The target is a ribonuclease H from Eubacteriales, or possibly one domain of it, from an enzyme family that cleaves the RNA strand of RNA–DNA hybrids.

Target sequence: MAQNIIFDRSISVECKIYVDGSYNSKTNIFSYGMVIIRNGQEITSNRSFFEPEMAQMRNVAGEIMGATAAMEYCLENNISECFLFYDYEGIEKWPLREWKANRIGTKNYVDFYDSIKDKVKIKFIHVKGHSGDKYNEMADRLAKAAAGI

The binder is a 93-residue helical miniprotein that starts as: SAVDELLAVARRVERELRRDKRRFDPADFELNLAITKVVIGALERARATGEEVARGGLSDEERRHAERQARLALADGRRALRAVRRELRKARQ

Folding the sequences together gives this model.
């Protein structure tokens, strides 16, 4: 009873999600890899995209779709707070209006973030590529596999 | 299952591409083959995950995520294979 007050879902159930994008220049396929760390569990997924216009943003297209998938995961599982680990600065800067979203893909990303930001607190954590972070490397491998690399 | 059925379609599309290779310029052939192989890989991963779900022992969260990923792989694969099949029809005309 009193212990349940301390064990707030938003505080006590830490959710970390690592996303990375990939792009195959031979096929124009872009992808994401995603690693979810929550409740002592490690859940992974990846996805491939065959959309030529968005592929113009290369691996950034993948990171956008990965960040979107992470936010969708939080909504579907009633997760109110998430630490989102990403590499490309736009993942944070577009939704926070530090950069203007000028393409349909970035506008859709910002619109989606705006639609969920009052339900899910996204804490953006920038992770430099090749930093040696285990989960960032895992997300990278998942993205590459989905892109056919 | 739906994954097994689409995987069979994808493998048939690969065979048709290889059979009709000379009807494509080489770049178009390699592109459509690579797309088809990516679809096959995604469906094989979905099948492996589905076998894991069937064995049990996954949390409800893990199972729901796996089922969603399979639905996405099916939808994406159907869309991609429709595009490759269109290219096959064009090459035959």
């Amino acid at each position: 009873m009193a212990q349940n007050i301390i064990f707030d879902r938003s505080i006590s159930v830490e959710c970390k999600i690592y996303v990375d994008g990939s792009y195959n220049s031979k096929t124009n396929i872009f992808s994401y890899g995603m690693v979810i760390i929550r409740n002592g569990q490690e859940i992974t997924s990846n996805r491939s995209f065959f959309e030529p216009e968005m592929a113009q943003m290369r691996n950034v297209a993948g990171e956008i779709m990965g960040a979107t998938a992470a936010m969708e995961y939080c909504l579907e599982n009633n997760i109110s707070e998430c630490f989102l680990f990403y590499d490309y600065e736009g993942i944070e800067k577009w939704p926070l209006r530090e950069w203007k979203a000028n393409r349909i893909g970035t506008k859709n990303y910002v619109d989606f973030y705006d639609s969920i930001k009052d339900k899910v607190k996204i804490k953006f954590i920038h992770v430099k590529g090749h930093s040696g972070d285990k989960y960032n490397e895992m997300a990278d491998r998942l993205a590459k596999a989905a892109a056919g690399i | 299952s739906a994954v097994d059925e689409l995987l069979a379609v994808a493998r048939r599309v690969e065979r048709e591409l290889r059979r009709d290779k000379r009807r494509f310029d080489p770049a178009d052939f390699e592109l459509n083959l690579a797309i088809t192989k990516v679809v096959i890989g995604a469906l094989e991963r979905a099948r492996a995950t589905g076998e894991e779900v069937a064995r049990g022992g996954l949390s409800d969260e893990e199972r729901r995520h796996a089922e969603r990923q399979a639905r996405l792989a099916l939808a994406d694969g159907r869309r991609a294979l429709r595009a490759v099949r269109r290219e096959l029809r064009k090459a035959r005309q």

The site spans the target's strand residues from R38 to S48, flanked by helical Y73 and N77 and by a patch around T27, I29 and F50. The binder meets it with helices 2 and 3 and the loop between them. Nothing here has been assayed: structures and effects on binding are all model predictions. Each mutant is built on the current lead, initially the starting binder, and compared with it.

E61F, in helix 3, comes out far behind in the prediction. The glutamate forms a salt bridge with target R38, hydrogen-bonds to Y73 and rests against N77. Phenylalanine lies against R38 and Q41 but replaces neither polar bond, and nearby binder H65 loses its hold on target S45 and Y73.

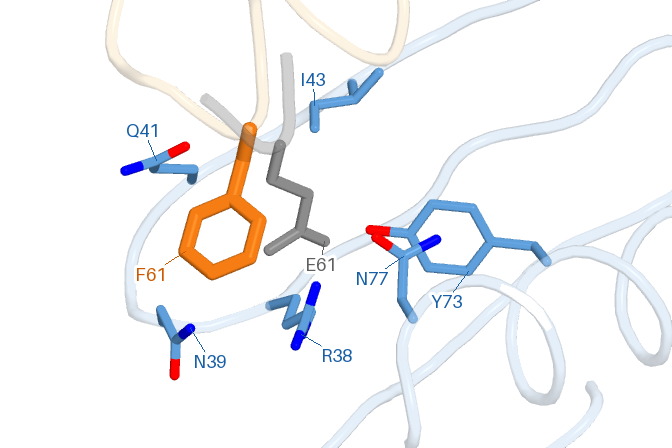
E61F with target R38, Q41, Y73 and N77; the old side chain is gray, the new one orange and target residues blue. Dashes in these pictures mark polar contacts in a single prediction; the text follows the consensus of the predictions, so the two can differ.

E61I is predicted to diminish binding. Isoleucine touches target R38, N39 and I43, but the salt bridge and the bond to Y73 disappear, suggesting that nonpolar contact is a poor substitute for the carboxylate.

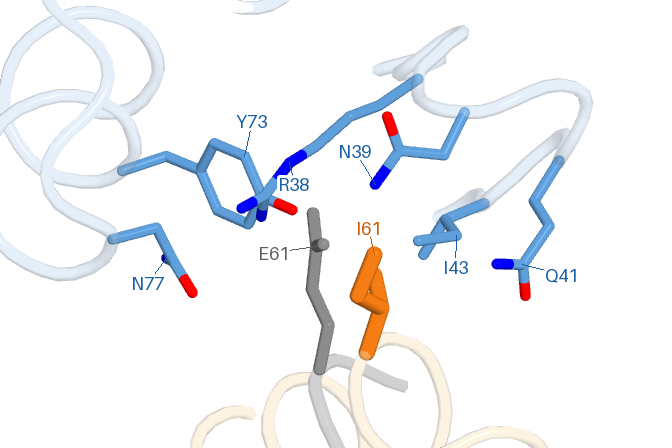
E61I beside target R38, N39, I43 and Y73.

With I35L and R64H together, predicted binding is reduced. In helix 2, leucine keeps target F50 and adds I29, while binder V38 loses both. In helix 3, histidine drops the arginine's hydrogen bond to target N77. Either mutation could be responsible.

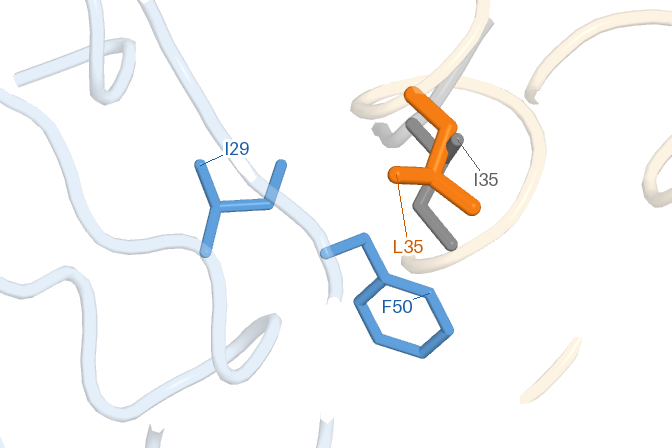
I35L with target I29 and F50.

D76Q is expected to reduce affinity sharply. This helix 3 aspartate pairs with target R47, an attraction that neutral glutamine cannot match. That is the likely cause, although the mutant cannot be placed reliably on the target.

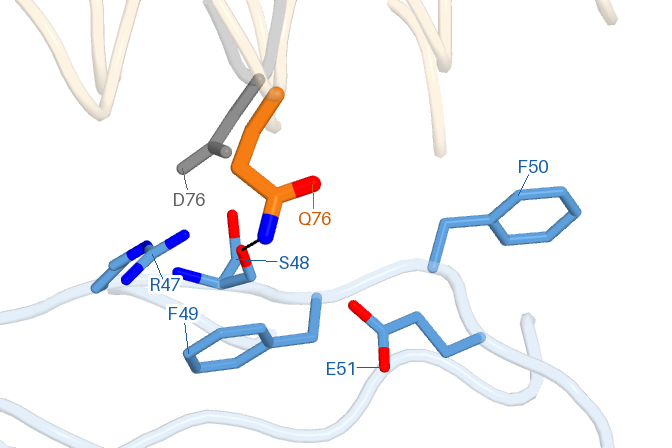
D76Q near target R47 and F50.

The pair E62A and R68M comes out ahead in the prediction and becomes the current lead. Both sit in helix 3. Alanine retains target I43 but lets go of Q41; methionine gives up the arginine's salt bridges to target E72 and E76 and only grazes E76. These losses do not explain the gain, and neither mutation can be credited alone.

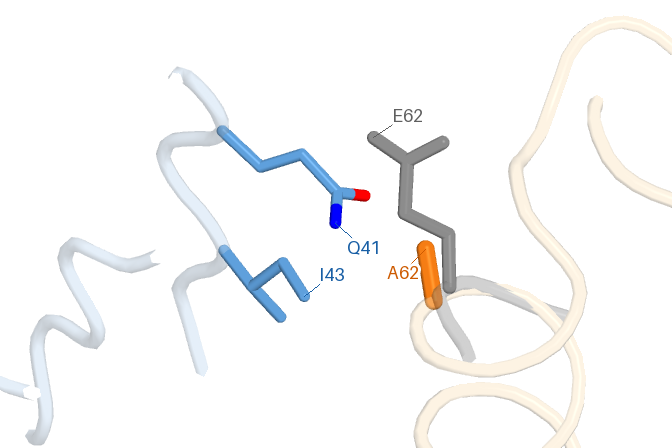
E62A with target Q41 and I43.

Combining S59Y with E61T greatly reduces predicted binding. In the binder's loop, tyrosine leans on target Q41 without the serine's hydrogen bond. Threonine still bonds to target Y73 but loses the R38 salt bridge, and binder V38 parts from target I29 and F50. The missing charge is again a suspect, though not isolated here.

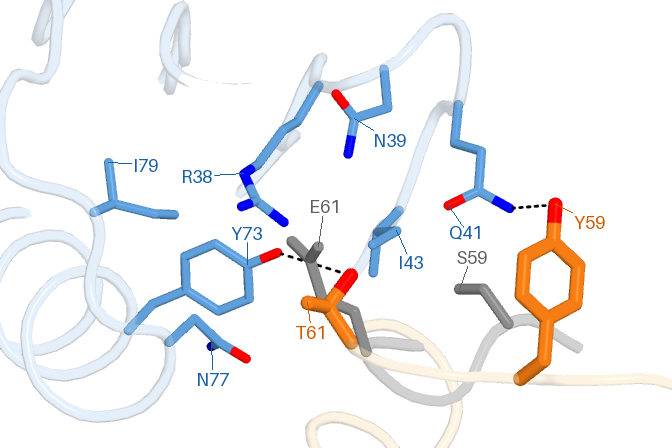
S59Y and E61T among target R38, Q41, Y73 and N77.

L58A is predicted to boost binding and is carried forward. Neither leucine nor alanine at this loop position makes a lasting target contact, so the interface offers no explanation. An effect on how the loop settles is possible.

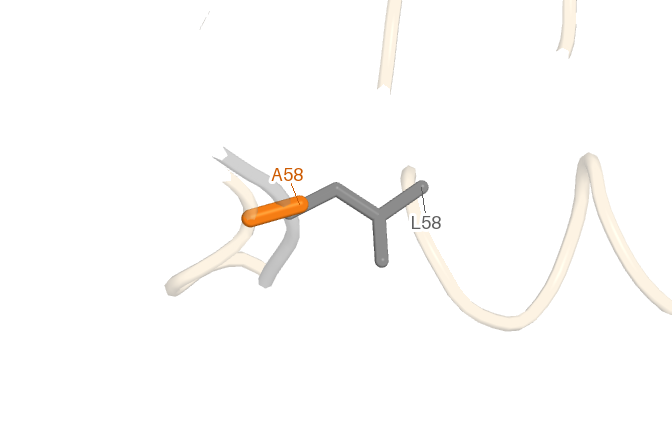
L58A, with no target residue near enough to be drawn.

The mutant with I35F and E61H falls far behind in the prediction. Phenylalanine adds target I29 to the existing F50 contact, but binder V38 loses I29 and binder A80 loses F50. Histidine touches target R38 without a salt bridge and leaves Y73 and N77. Given the single mutants at position 61, it probably bears some of the cost.

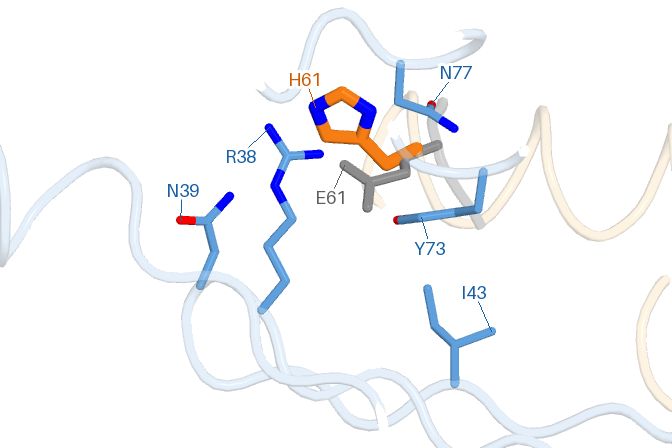
E61H with target R38, Y73 and N77.

S59T leaves predicted binding essentially unchanged, and the current lead keeps its serine. Threonine preserves the hydrogen bond to target Q41, as a similar hydroxyl might, and its extra packing there brings no evident benefit.

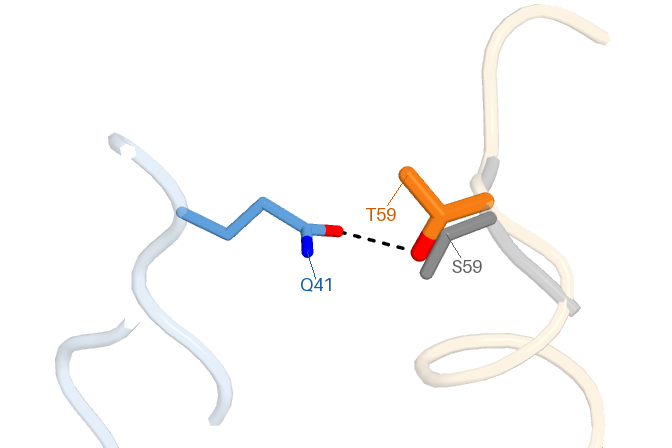
S59T next to target Q41.

R45Q with G56S is predicted to diminish binding severely. The helix 2 arginine hydrogen-bonds to the backbone and side chain of target T44, whereas the loop glycine has no stable partner. The mutant's placement is uncertain. Glutamine may be too short, or serine may strain the loop.

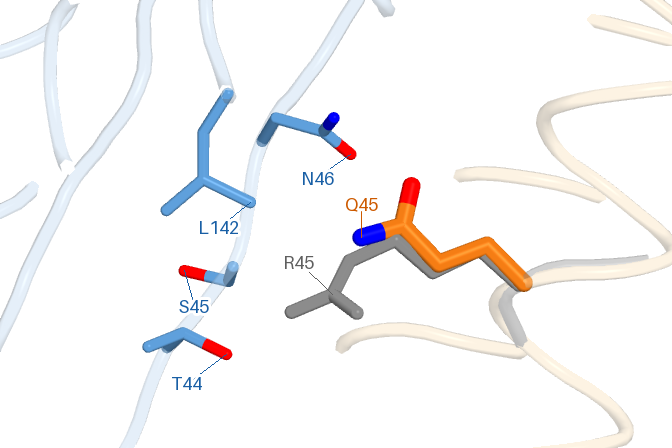
R45Q, overlaid on the earlier design's pose, with target T44, S45 and N46.

For A34L, predicted binding is much reduced. The helix 2 alanine just brushes target T27, and with leucine no dependable binding arrangement emerges. I suspect there is too little room for the larger side chain.

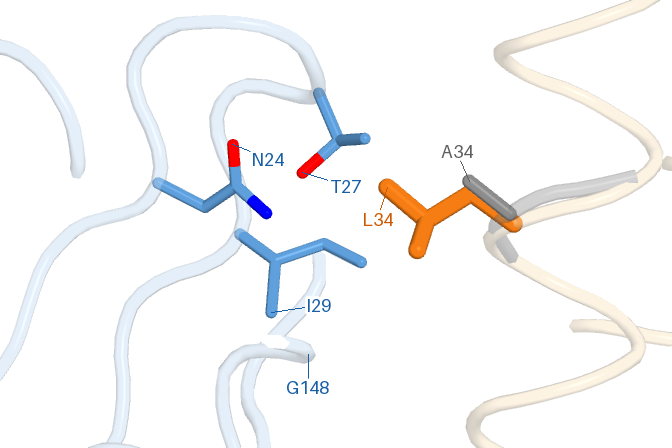
A34L, overlaid on the earlier design's pose, near target N24, T27 and I29.

A62Q plus L74A is expected to reduce affinity. Glutamine keeps target I43 and restores the Q41 contact that the original glutamate had, so touching more surface need not help. Binder position 74, also in helix 3, engages the target neither before nor after, though losing its leucine might weaken the binder's own fold.

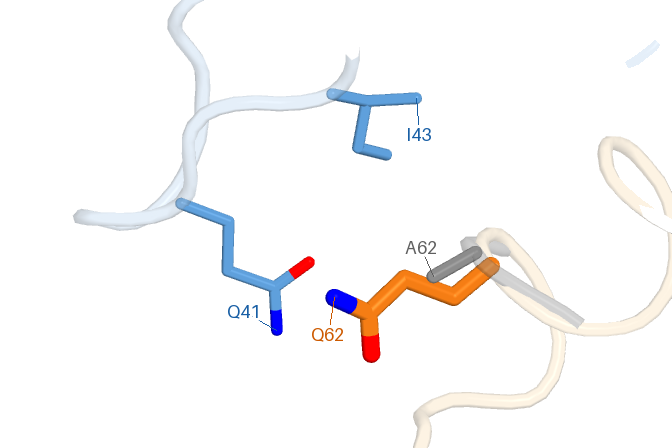
A62Q with target Q41 and I43.

V39N and L72Y together land far behind in the prediction. Asparagine in helix 2 loses the valine's faint contact with target F50, while tyrosine in helix 3 lies against target R47 as leucine does. Binder V38 and A80 also come off target F50, and binder A62 off target I43. Added polarity or added bulk may be disturbing the wider fit.

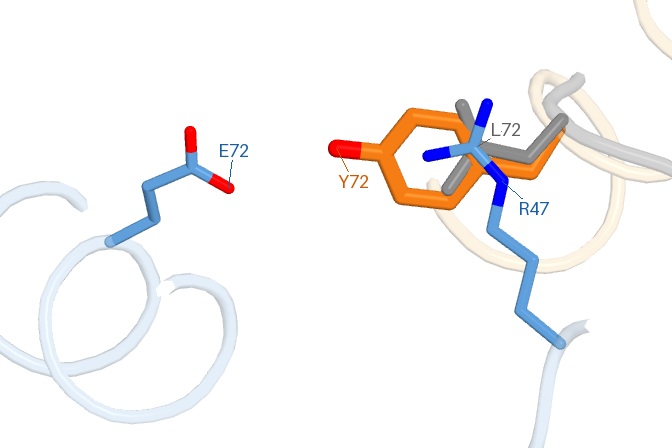
L72Y beside target R47 and E72.

Pairing V38M with R45H, both in helix 2, is expected to reduce affinity greatly. In the current lead, the valine nestles against target I29 and F50 and the arginine bonds to target T44. How the mutant sits on the target is unclear, so crowding by methionine and lost hydrogen bonds remain guesses.

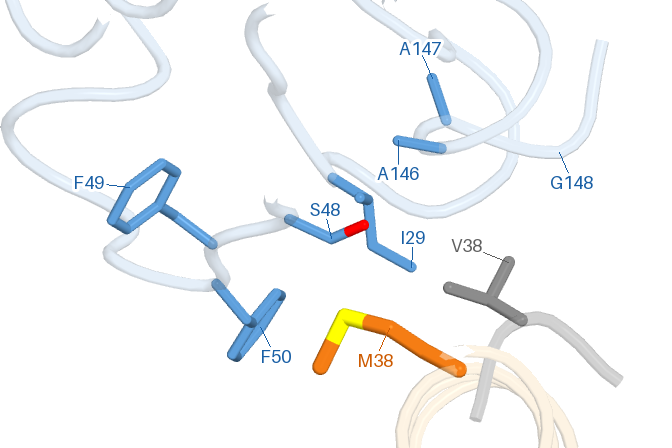
V38M, overlaid on the earlier design's pose, with target I29 and F50.

When L31T joins R45T, predicted binding is reduced. In helix 2, binder T31 only skims target K26 and T27, where leucine sits against T27. Binder T45 loses the bonds to target T44, and binder I35 picks up target I29. Every mutant lacking this arginine fares worse in the prediction, which suggests it matters, although it is never changed alone.

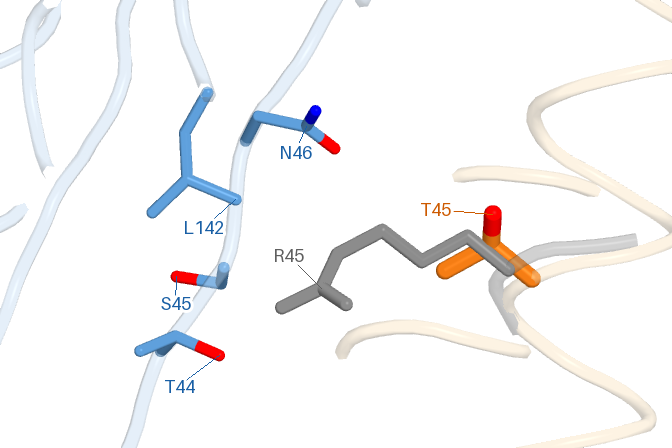
R45T near target T44, S45 and N46.

E61R is predicted to diminish binding drastically. It puts a positive charge where the glutamate pairs with target R38 and bonds to Y73. Repulsion between the two arginines is plausible, but the modelled complex is too uncertain to show any new contacts. Since neutral replacements also fall behind, the lost carboxylate is the likely common cause.

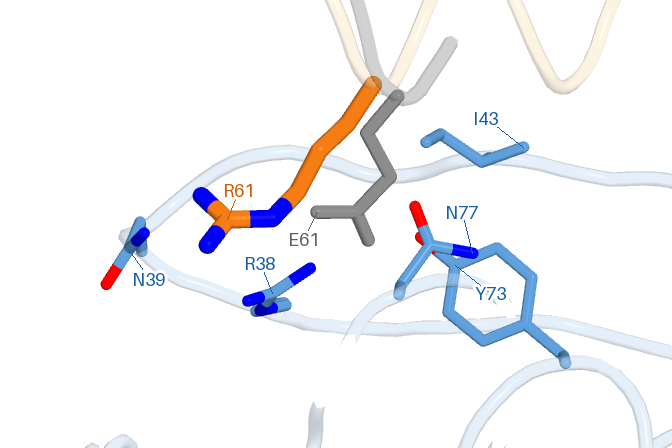
E61R with target R38, Y73 and N77.

L31K with A34G is expected to enhance affinity, and both are kept. Lysine lies against target T27 as leucine does, glycine stays in glancing contact with it, and binder I35 gains target I29. Removing a methyl group could let helix 2 settle closer, consistent with A34L, but lysine may equally suit this polar edge of the site.

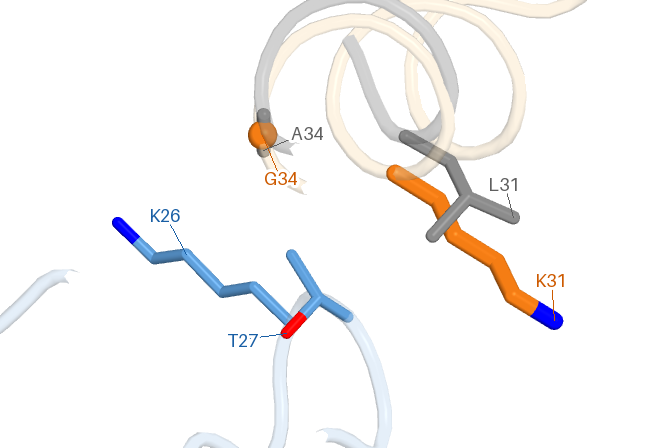
L31K and A34G with target K26 and T27.

This mutant is the best design overall. It carries L31K, A34G, L58A, E62A and R68M, comes out far ahead of the starting binder in the prediction, and has a confidently modelled interface.

Final sequence: SAVDELLAVARRVERELRRDKRRFDPADFEKNLGITKVVIGALERARATGEEVARGGASDEARRHAEMQARLALADGRRALRAVRRELRKARQ

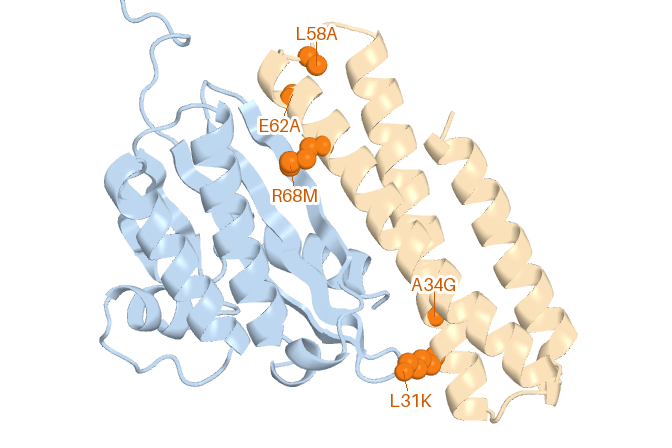
The whole final complex, with the target pale blue, the binder pale orange and the side chains that differ from the start as orange spheres.

Against this target, the predictions most clearly favor two acidic side chains on helix 3: binder E61, facing target R38 and Y73, and binder D76, facing target R47. Between them, binder H65 and Q69 lie along the target strand around S45, binder R64 bonds to target N77, and binder L72 rests on target R47. In the loop, serine or threonine at position 59 serves for the hydrogen bond to target Q41.

On helix 2, the favored designs cover target I29 and F50 with the modest nonpolar side chains of binder I35 and V38, joined at F50 by binder A80 from helix 3. They keep binder R45, which bonds to target N46 in the final model, and a very small residue at position 34. They also have alanine at 58 and, on evidence from paired mutations only, lysine at 31, alanine at 62 and methionine at 68.

The predictions argue against giving up either acid or putting a bulky residue at binder position 34. More tentatively, they disfavor replacing binder R45 or enlarging the side chains at 35, 38 and 72.